# Mutating a minibinder against a DUF5615 domain-containing protein

The target, a DUF5615 domain-containing protein from Cytophagales: MTFLADENFPVTAFRLLLESGFDIKHIAFDMPSITDVDVTELAIKENRIILTFDGDYGTLIFKFGYRPLGVVYFRLQNITAAEPAYIVRNLMKEGYELVNMHTVVENDKIRQRRIQ

The starting design, a 65-residue minibinder: MSATNKDMLELLKFIREIEEMVKEKGLPPLAPEFVEKFRRYVEKNFPPELWEQAMRFFILIMRSL

Predicted structure:
């Protein structure tokens, strides 16, 4: 399972995931300053799950019909730069299906909607 | 041409060494000596197609300090 961190994903979390053996790219390195549409198209091309703090990907999927492999949307307050990495690792440990899902991470719950 | 995960790990390791030098010297993170040190590292270890990307990523990281 491979990931694409969008531009605002914390570099600290990116470092932790990469060091843990995840196959992950960061937009700030590969294609800085591209739009959410461009990020989504890259994720589809490379078959990567998008990691983002931006809610606009839901609109692209459910209103405009884009079909990325998956999205993890961090809708969280007052977190450290490292916490998104721990959250991704926990989602994997707990057996959440991330493929074909728009996954929303909130303070005390995980909400998922199938992309199809 | 994109960097491999191994290349990214080495890049981030070198950036972390510069971060420690910034802390030790108490200079601005983008002081010329740090920028030049990173530029020389990238020019030695990465193909030219990746130099702009690597420099931009470095600047992004150092500005977040």
């Amino acid at each position: 399972m491979t990931f694409l961190a969008d531009e605002n994903f914390p570099v600290t979390a990116f470092r932790l995931l990469l060091e843990s053996g995840f196959d992950i790219k960061h937009i700030a390195f590969d294609m800085p300053s591209i739009t959410d549409v461009d990020v989504t198209e890259l994720a589809i091309k490379e078959n990567r799950i998008i990691l983002t703090f931006d809610g606009d990907y839901g609109t692209l999927i459910f209103k405009f019909g884009y079909r990325p492999l998956g999205v993890v949307y961090f809708r969280l307050q007052n977190i450290t730069a490292a916490e998104p990495a721990y959250i991704v690792r926990n989602l994997m440990k707990e057996g959440y299906e991330l493929v074909n899902m728009h996954t929303v991470v909130e303070n005390d719950k995980i909400r998922q909607r199938r992309i199809q | 041409m994109s960097a491999t995960n191994k290349d990214m790990l080495e890049l981030l390791k070198f950036i972390r060494e510069i971060e420690e030098m910034v802390k030790e010297k108490g200079l601005p993170p983008l002081a010329p000596e740090f920028v030049e040190k990173f530029r020389r590292y990238v020019e030695k270890n990465f193909p030219p197609e990746l130099w702009e990307q690597a420099m931009r990523f470095f600047i992004l990281i150092m500005r977040s300090l």

The site is mostly helical. Target V11, F14, L18, A28 and F29 form a nonpolar surface, with the charged R15 and E19 alongside. The starting binder meets it mainly through helices 1 and 3.

All structures and binding effects described here come from prediction rather than experiment. Each variant is built on, and compared with, the best design so far, called the reference.

## M8→Q

What happens when glutamine replaces the methionine at binder position 8?

The variant is expected to be a much weaker binder. In the reference, M8 reaches from helix 1 to target F14, L18 and F29. Glutamine has a similar length but a polar tip, which is probably costly to bury there. No reliable bound structure emerges, and M8 stays.

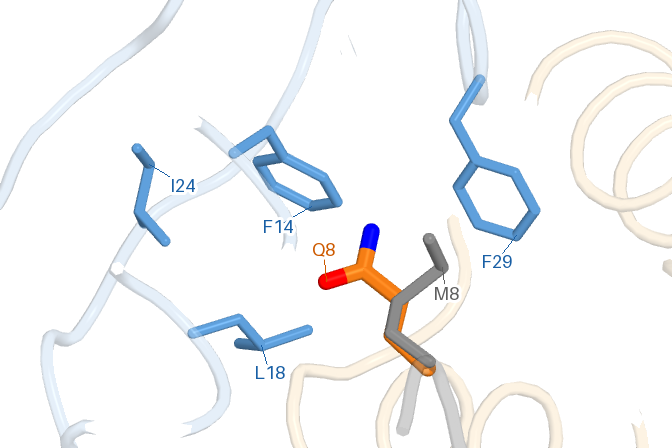
M8→Q beside target F14, L18, I24 and F29, with the old side chain gray, the new one orange and target residues blue. Here and below, any dashes link polar atoms that lie close in one sampled model; the text follows the consensus of the predictions, so the two can differ.

## F57→L

How does leucine compare with phenylalanine at position 57 of binder helix 3?

Weaker binding is expected. F57 spans target V11, F14, H26, A28 and F29, whereas the leucine variant cannot be placed with confidence. Leucine is also nonpolar, but may be too short to cover this surface.

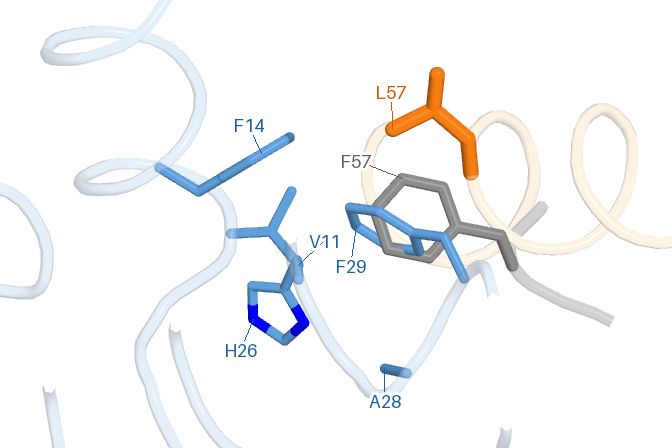
F57→L with target V11, F14, H26, A28 and F29.

## L11→V

What does valine do at position 11 of binder helix 1?

It is expected to make a much weaker binder. L11 rests against target F29, and with valine the binding arrangement becomes uncertain. Valine is shorter and branches next to the backbone, so it may both miss the ring and destabilize the helix.

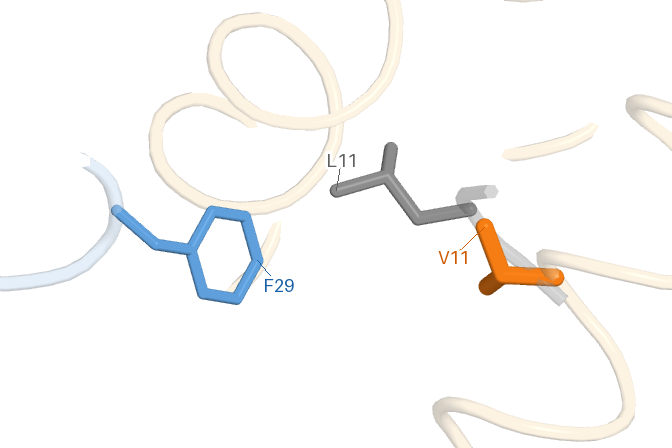
L11→V beside target F29.

## I15→G/E19→K

What follows from putting glycine and lysine into binder helix 1 together?

The prediction is a much weaker binder, with no dependable model of the complex. In the reference, binder I15 only grazes target R15, while binder E19 forms a salt bridge with it. Lysine would turn that attraction into repulsion, and glycine tends to loosen helices. Either could be responsible.

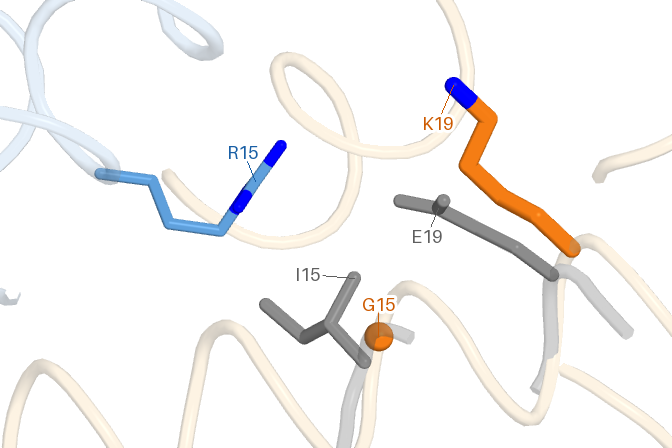
I15→G/E19→K near target R15.

## A3→G/M8→L

How does the binder fare with glycine at position 3 and leucine at position 8?

It is expected to bind much more weakly, and its position on the target is unresolved. Binder A3, in the opening loop, touches target F29 with a methyl group that glycine lacks. Branched leucine may also fit among target F14, L18 and F29 less easily than flexible methionine. The two effects cannot be separated.

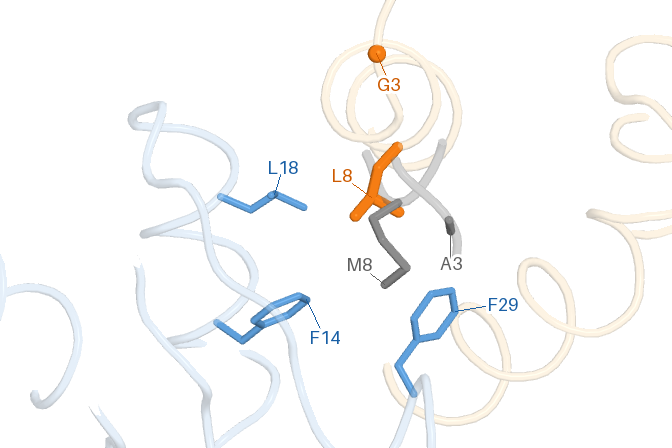
A3→G/M8→L with target F14, L18 and F29.

## M8→W

What if binder position 8 carries a large aromatic side chain?

A much weaker binder is expected. Tryptophan could in principle suit the nonpolar partners of M8, target F14, L18 and F29, but it yields no convincing complex. Its rigid double ring is probably too bulky for the space.

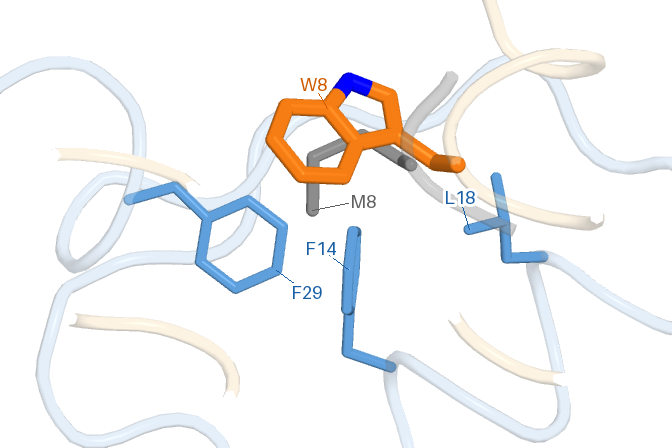
M8→W among target F14, L18 and F29.

## L12→Y

What is the effect of tyrosine at position 12 of binder helix 1?

Predicted binding is much weaker. L12 lies against target F14 and R15, and the variant has no trustworthy placement to compare with it. A longer, rigid side chain ending in a hydroxyl may crowd the target helix.

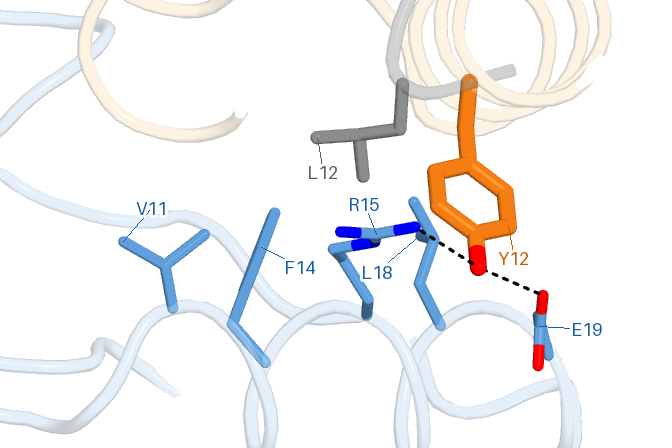
L12→Y with target V11, F14, R15, L18 and E19.

## M8→E/I61→F

What comes of a charge at binder position 8 and a ring at position 61?

This variant is expected to be a much weaker binder, and how it would sit is unclear. Glutamate would bring a negative charge to target F14, L18 and F29, where burial is likely unfavorable. Phenylalanine enlarges the helix 3 residue that meets target V11, and may add to the loss.

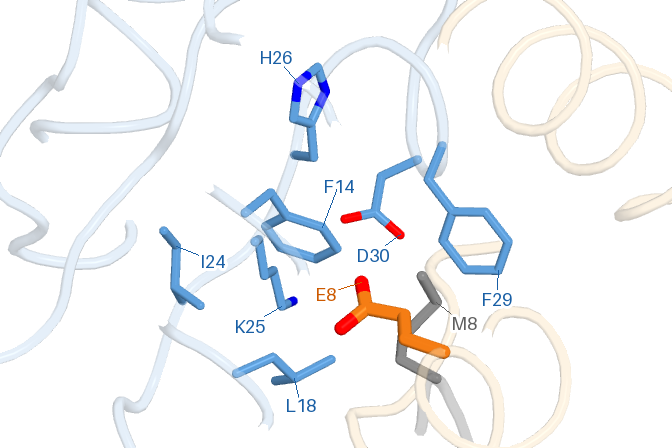
M8→E with nearby target residues, including F14, L18, H26 and F29.

## L11→I

Does it matter if binder L11 becomes its isomer, isoleucine?

Yes, the result is expected to be a weaker binder. L11 touches target F29, but I11 makes no lasting target contact. Binder L12 also leaves target F14, and binder Q53 loses its hydrogen bond to the target F29 backbone. Together with the valine result, this suggests that branching next to the backbone suits position 11 poorly.

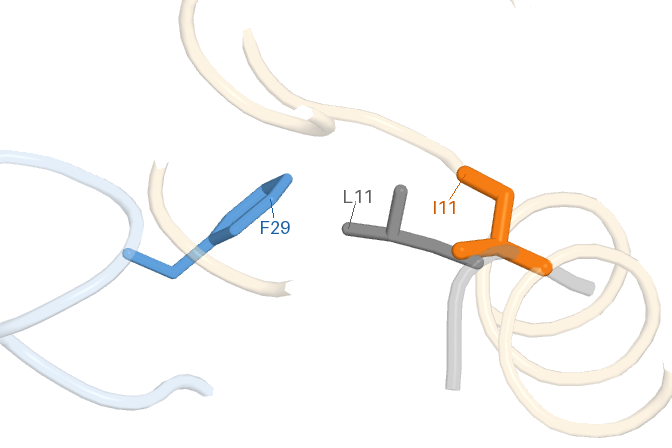
L11→I beside target F29.

## N5→Y

How does tyrosine do at position 5, near the start of binder helix 1?

The variant is expected to bind more weakly. Y5 keeps the contact that N5 has with target L18, hydrogen bonds to that residue's backbone and reaches target G21. Elsewhere, binder L60 gains target V11 while binder L12 loses target F14. These contacts do not readily explain the decline.

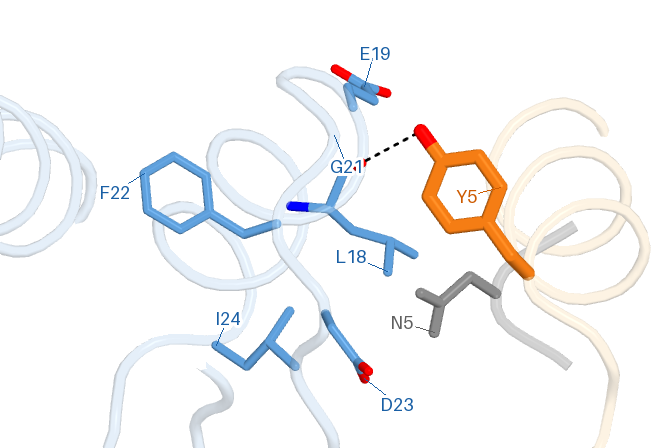
N5→Y with target L18, E19, G21, F22, D23 and I24.

## Q53→S

What happens when Q53 in binder helix 3 shortens to serine?

The variant is expected to be a stronger binder, and it becomes the reference. Like glutamine, serine touches target F29 and hydrogen bonds to its backbone. The differences lie elsewhere: binder N5 gains a hydrogen bond to target D23, binder R56 gains one to the target A28 backbone, and binder L60 meets target V11, although binder L12 loses target F14. The shorter side chain may let the binder settle closer.

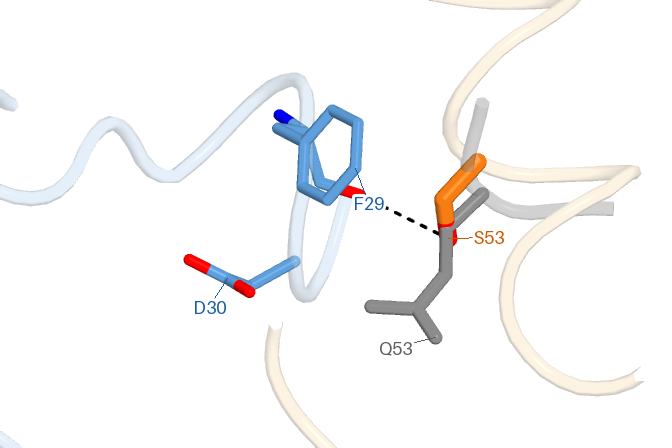
Q53→S beside target F29 and D30.

## M8→Q with S53 in place

How does glutamine at binder position 8 behave in the new reference?

Again, a much weaker binder is expected. M8 still sits among target F14, L18 and F29, and replacing it leaves the complex poorly defined. Binder S53 apparently does not offset the cost of a polar group there.

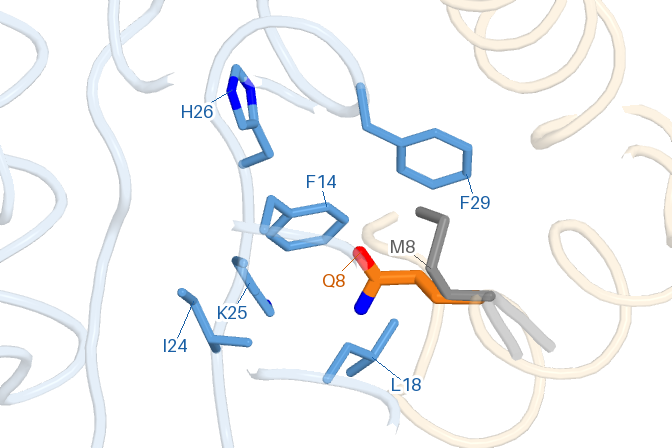
M8→Q with target F14, L18, I24, K25, H26 and F29.

## M8→Q/I61→F

What if that glutamine comes with phenylalanine at binder position 61?

The pair is predicted to bind much more weakly, with no reliable bound arrangement. The mutations alter both the methionine facing target F14, L18 and F29 and the isoleucine facing target V11. Extra nonpolar bulk on helix 3 does not appear to rescue glutamine on helix 1.

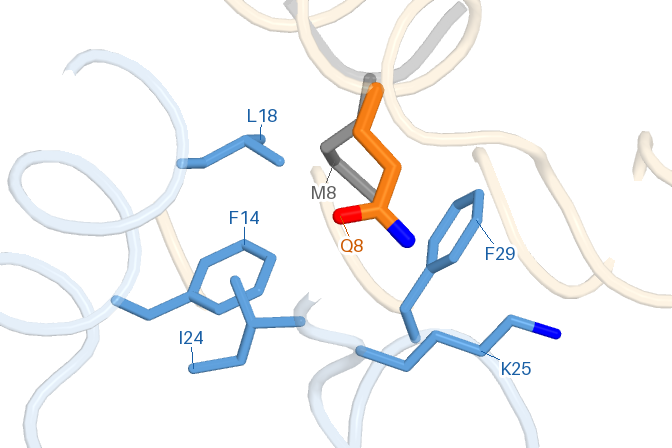
M8→Q with target F14, L18, I24, K25 and F29.

## A54→I

What does a larger nonpolar side chain do at position 54 of binder helix 3?

It is expected to give a much weaker binder. A54 only brushes target F29, which might suggest room to grow, yet the isoleucine variant finds no convincing fit. The added bulk may clash with that ring or disturb the binder's own helix packing.

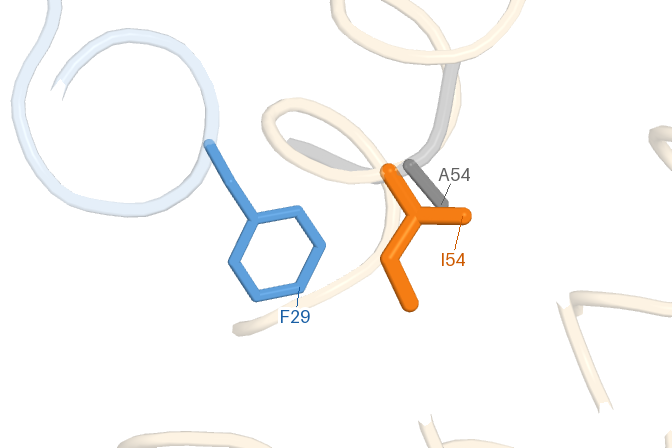
A54→I beside target F29.

## I61→F

What does phenylalanine at binder position 61 do on its own?

Much weaker binding is expected. F61 touches target V11 as I61 does, and binder L12 regains target F14. However, binder M8 loses target L18, binder N5 loses its hydrogen bond to target D23, and binder R16 loses its salt bridge to target E19. The larger ring on helix 3 may shift the binder at the expense of helix 1.

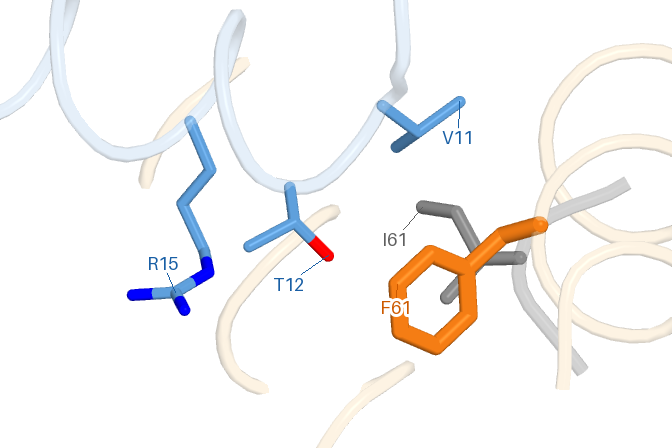
I61→F with target V11, T12 and R15.

## K6→E/I61→F

How does the same phenylalanine fare alongside a charge reversal in binder helix 1?

This too is expected to be a much weaker binder. Neither lysine nor glutamate at position 6 engages the target consistently, and F61 still meets target V11. Binder L12 regains target F14, but binder N5, R16 and E19 lose their polar links to target D23, E19 and R15, respectively. Since I61→F alone is so damaging, the role of K6→E is unclear.

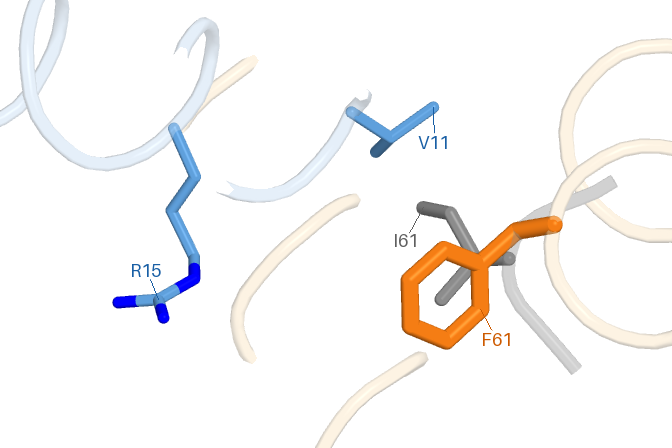
I61→F beside target V11 and R15.

## F57→M/I61→F

What if binder helix 3 gives up its ring at position 57 and takes one at 61?

The expected result is a weaker binder. M57 keeps the contacts of F57 with target V11, F14, H26 and F29, but not A28, and F61 stays on target V11. Binder L12 regains target F14, while the same polar links disappear as in the previous variant. The decline is smaller than with I61→F alone, so flexible methionine may partly accommodate the new ring.

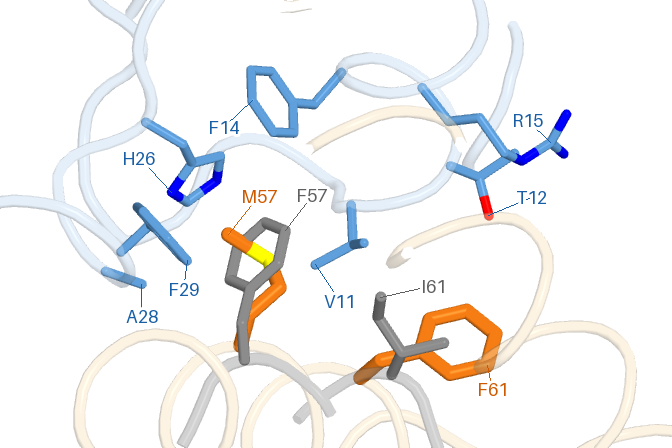
F57→M/I61→F with target residues including V11, F14, H26, A28 and F29.

## A3→L/F57→M

What happens when methionine at binder position 57 is paired with leucine in the opening loop?

The variant is expected to be a much stronger binder, and both mutations join S53 in the reference. L3 keeps the contact of A3 with target F29 and adds a hydrogen bond from its own backbone to target D30. Binder S2 now touches target D30, binder N5 hydrogen bonds to the target F22 backbone, and binder L12 reaches target E19.

Of the broad surface that F57 covers, M57 retains only target F29. Binder R16 and S53 no longer press against target R15 and F29, respectively, and binder R56 loses its bond to the target A28 backbone. A better anchored loop may outweigh these losses, but neither mutation is tested alone, so the credit belongs to the pair.

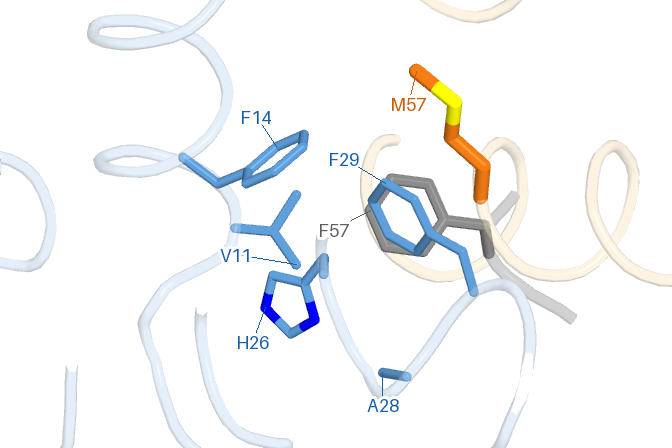
F57→M with target V11, F14, H26, A28 and F29.

## L9→N

What does polar asparagine do at position 9 of binder helix 1?

Predicted binding is about the same, and the reference keeps leucine. L9 lies against target L18 and E19, whereas N9 only skims L18. Binder L12 moves from target E19 to L18, binder N5 adds contact with target D23 and a hydrogen bond to the target I24 backbone, and binder I61 loses target V11. The gains and losses may roughly cancel.

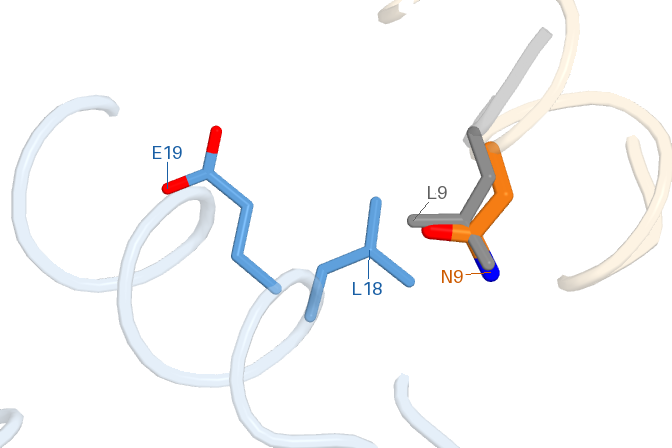
L9→N beside target L18 and E19.

## The final design: A3→L/Q53→S/F57→M

Which design is best overall?

The one carrying A3→L/Q53→S/F57→M, which is expected to be a much stronger binder than the start and has a confidently modelled interface.

Its sequence: MSLTNKDMLELLKFIREIEEMVKEKGLPPLAPEFVEKFRRYVEKNFPPELWESAMRMFILIMRSL

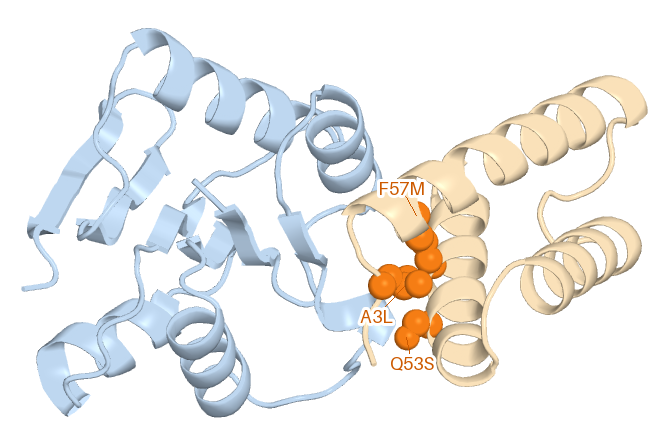
The final complex, with the target pale blue, the binder pale orange and the side chains changed by A3→L/Q53→S/F57→M as orange spheres.

## What does this target want from a binder?

The predictions favor closely fitted nonpolar side chains around target F29 and across F14, L18 and V11. Binder M8 is central, since every variant replacing it fares far worse. Leucine is preferred at binder positions 11 and 12, alanine at 54 and isoleucine at 61. Binder L3 and M57, favored as a pair, join L60 around target F29.

Polar contacts border this patch. A small hydrogen-bonding serine at binder position 53 engages the target F29 backbone and D30, and binder R56 also bonds to that backbone. The opening loop holds target K25 and D30, while binder N5 links to target F22 and D23. Binder R16 and E19 supply opposite charges for target E19 and R15. Binder position 9 tolerates asparagine as well as leucine.

The predictions disfavor polar or bulky residues at binder position 8, branching next to the backbone at 11, tyrosine at 5 or 12, leucine at 57, added bulk at 54 or 61, and the I15→G/E19→K pair. They reward the fit of the whole interface, since a side chain can keep or extend its own contacts while the design is still expected to bind more weakly.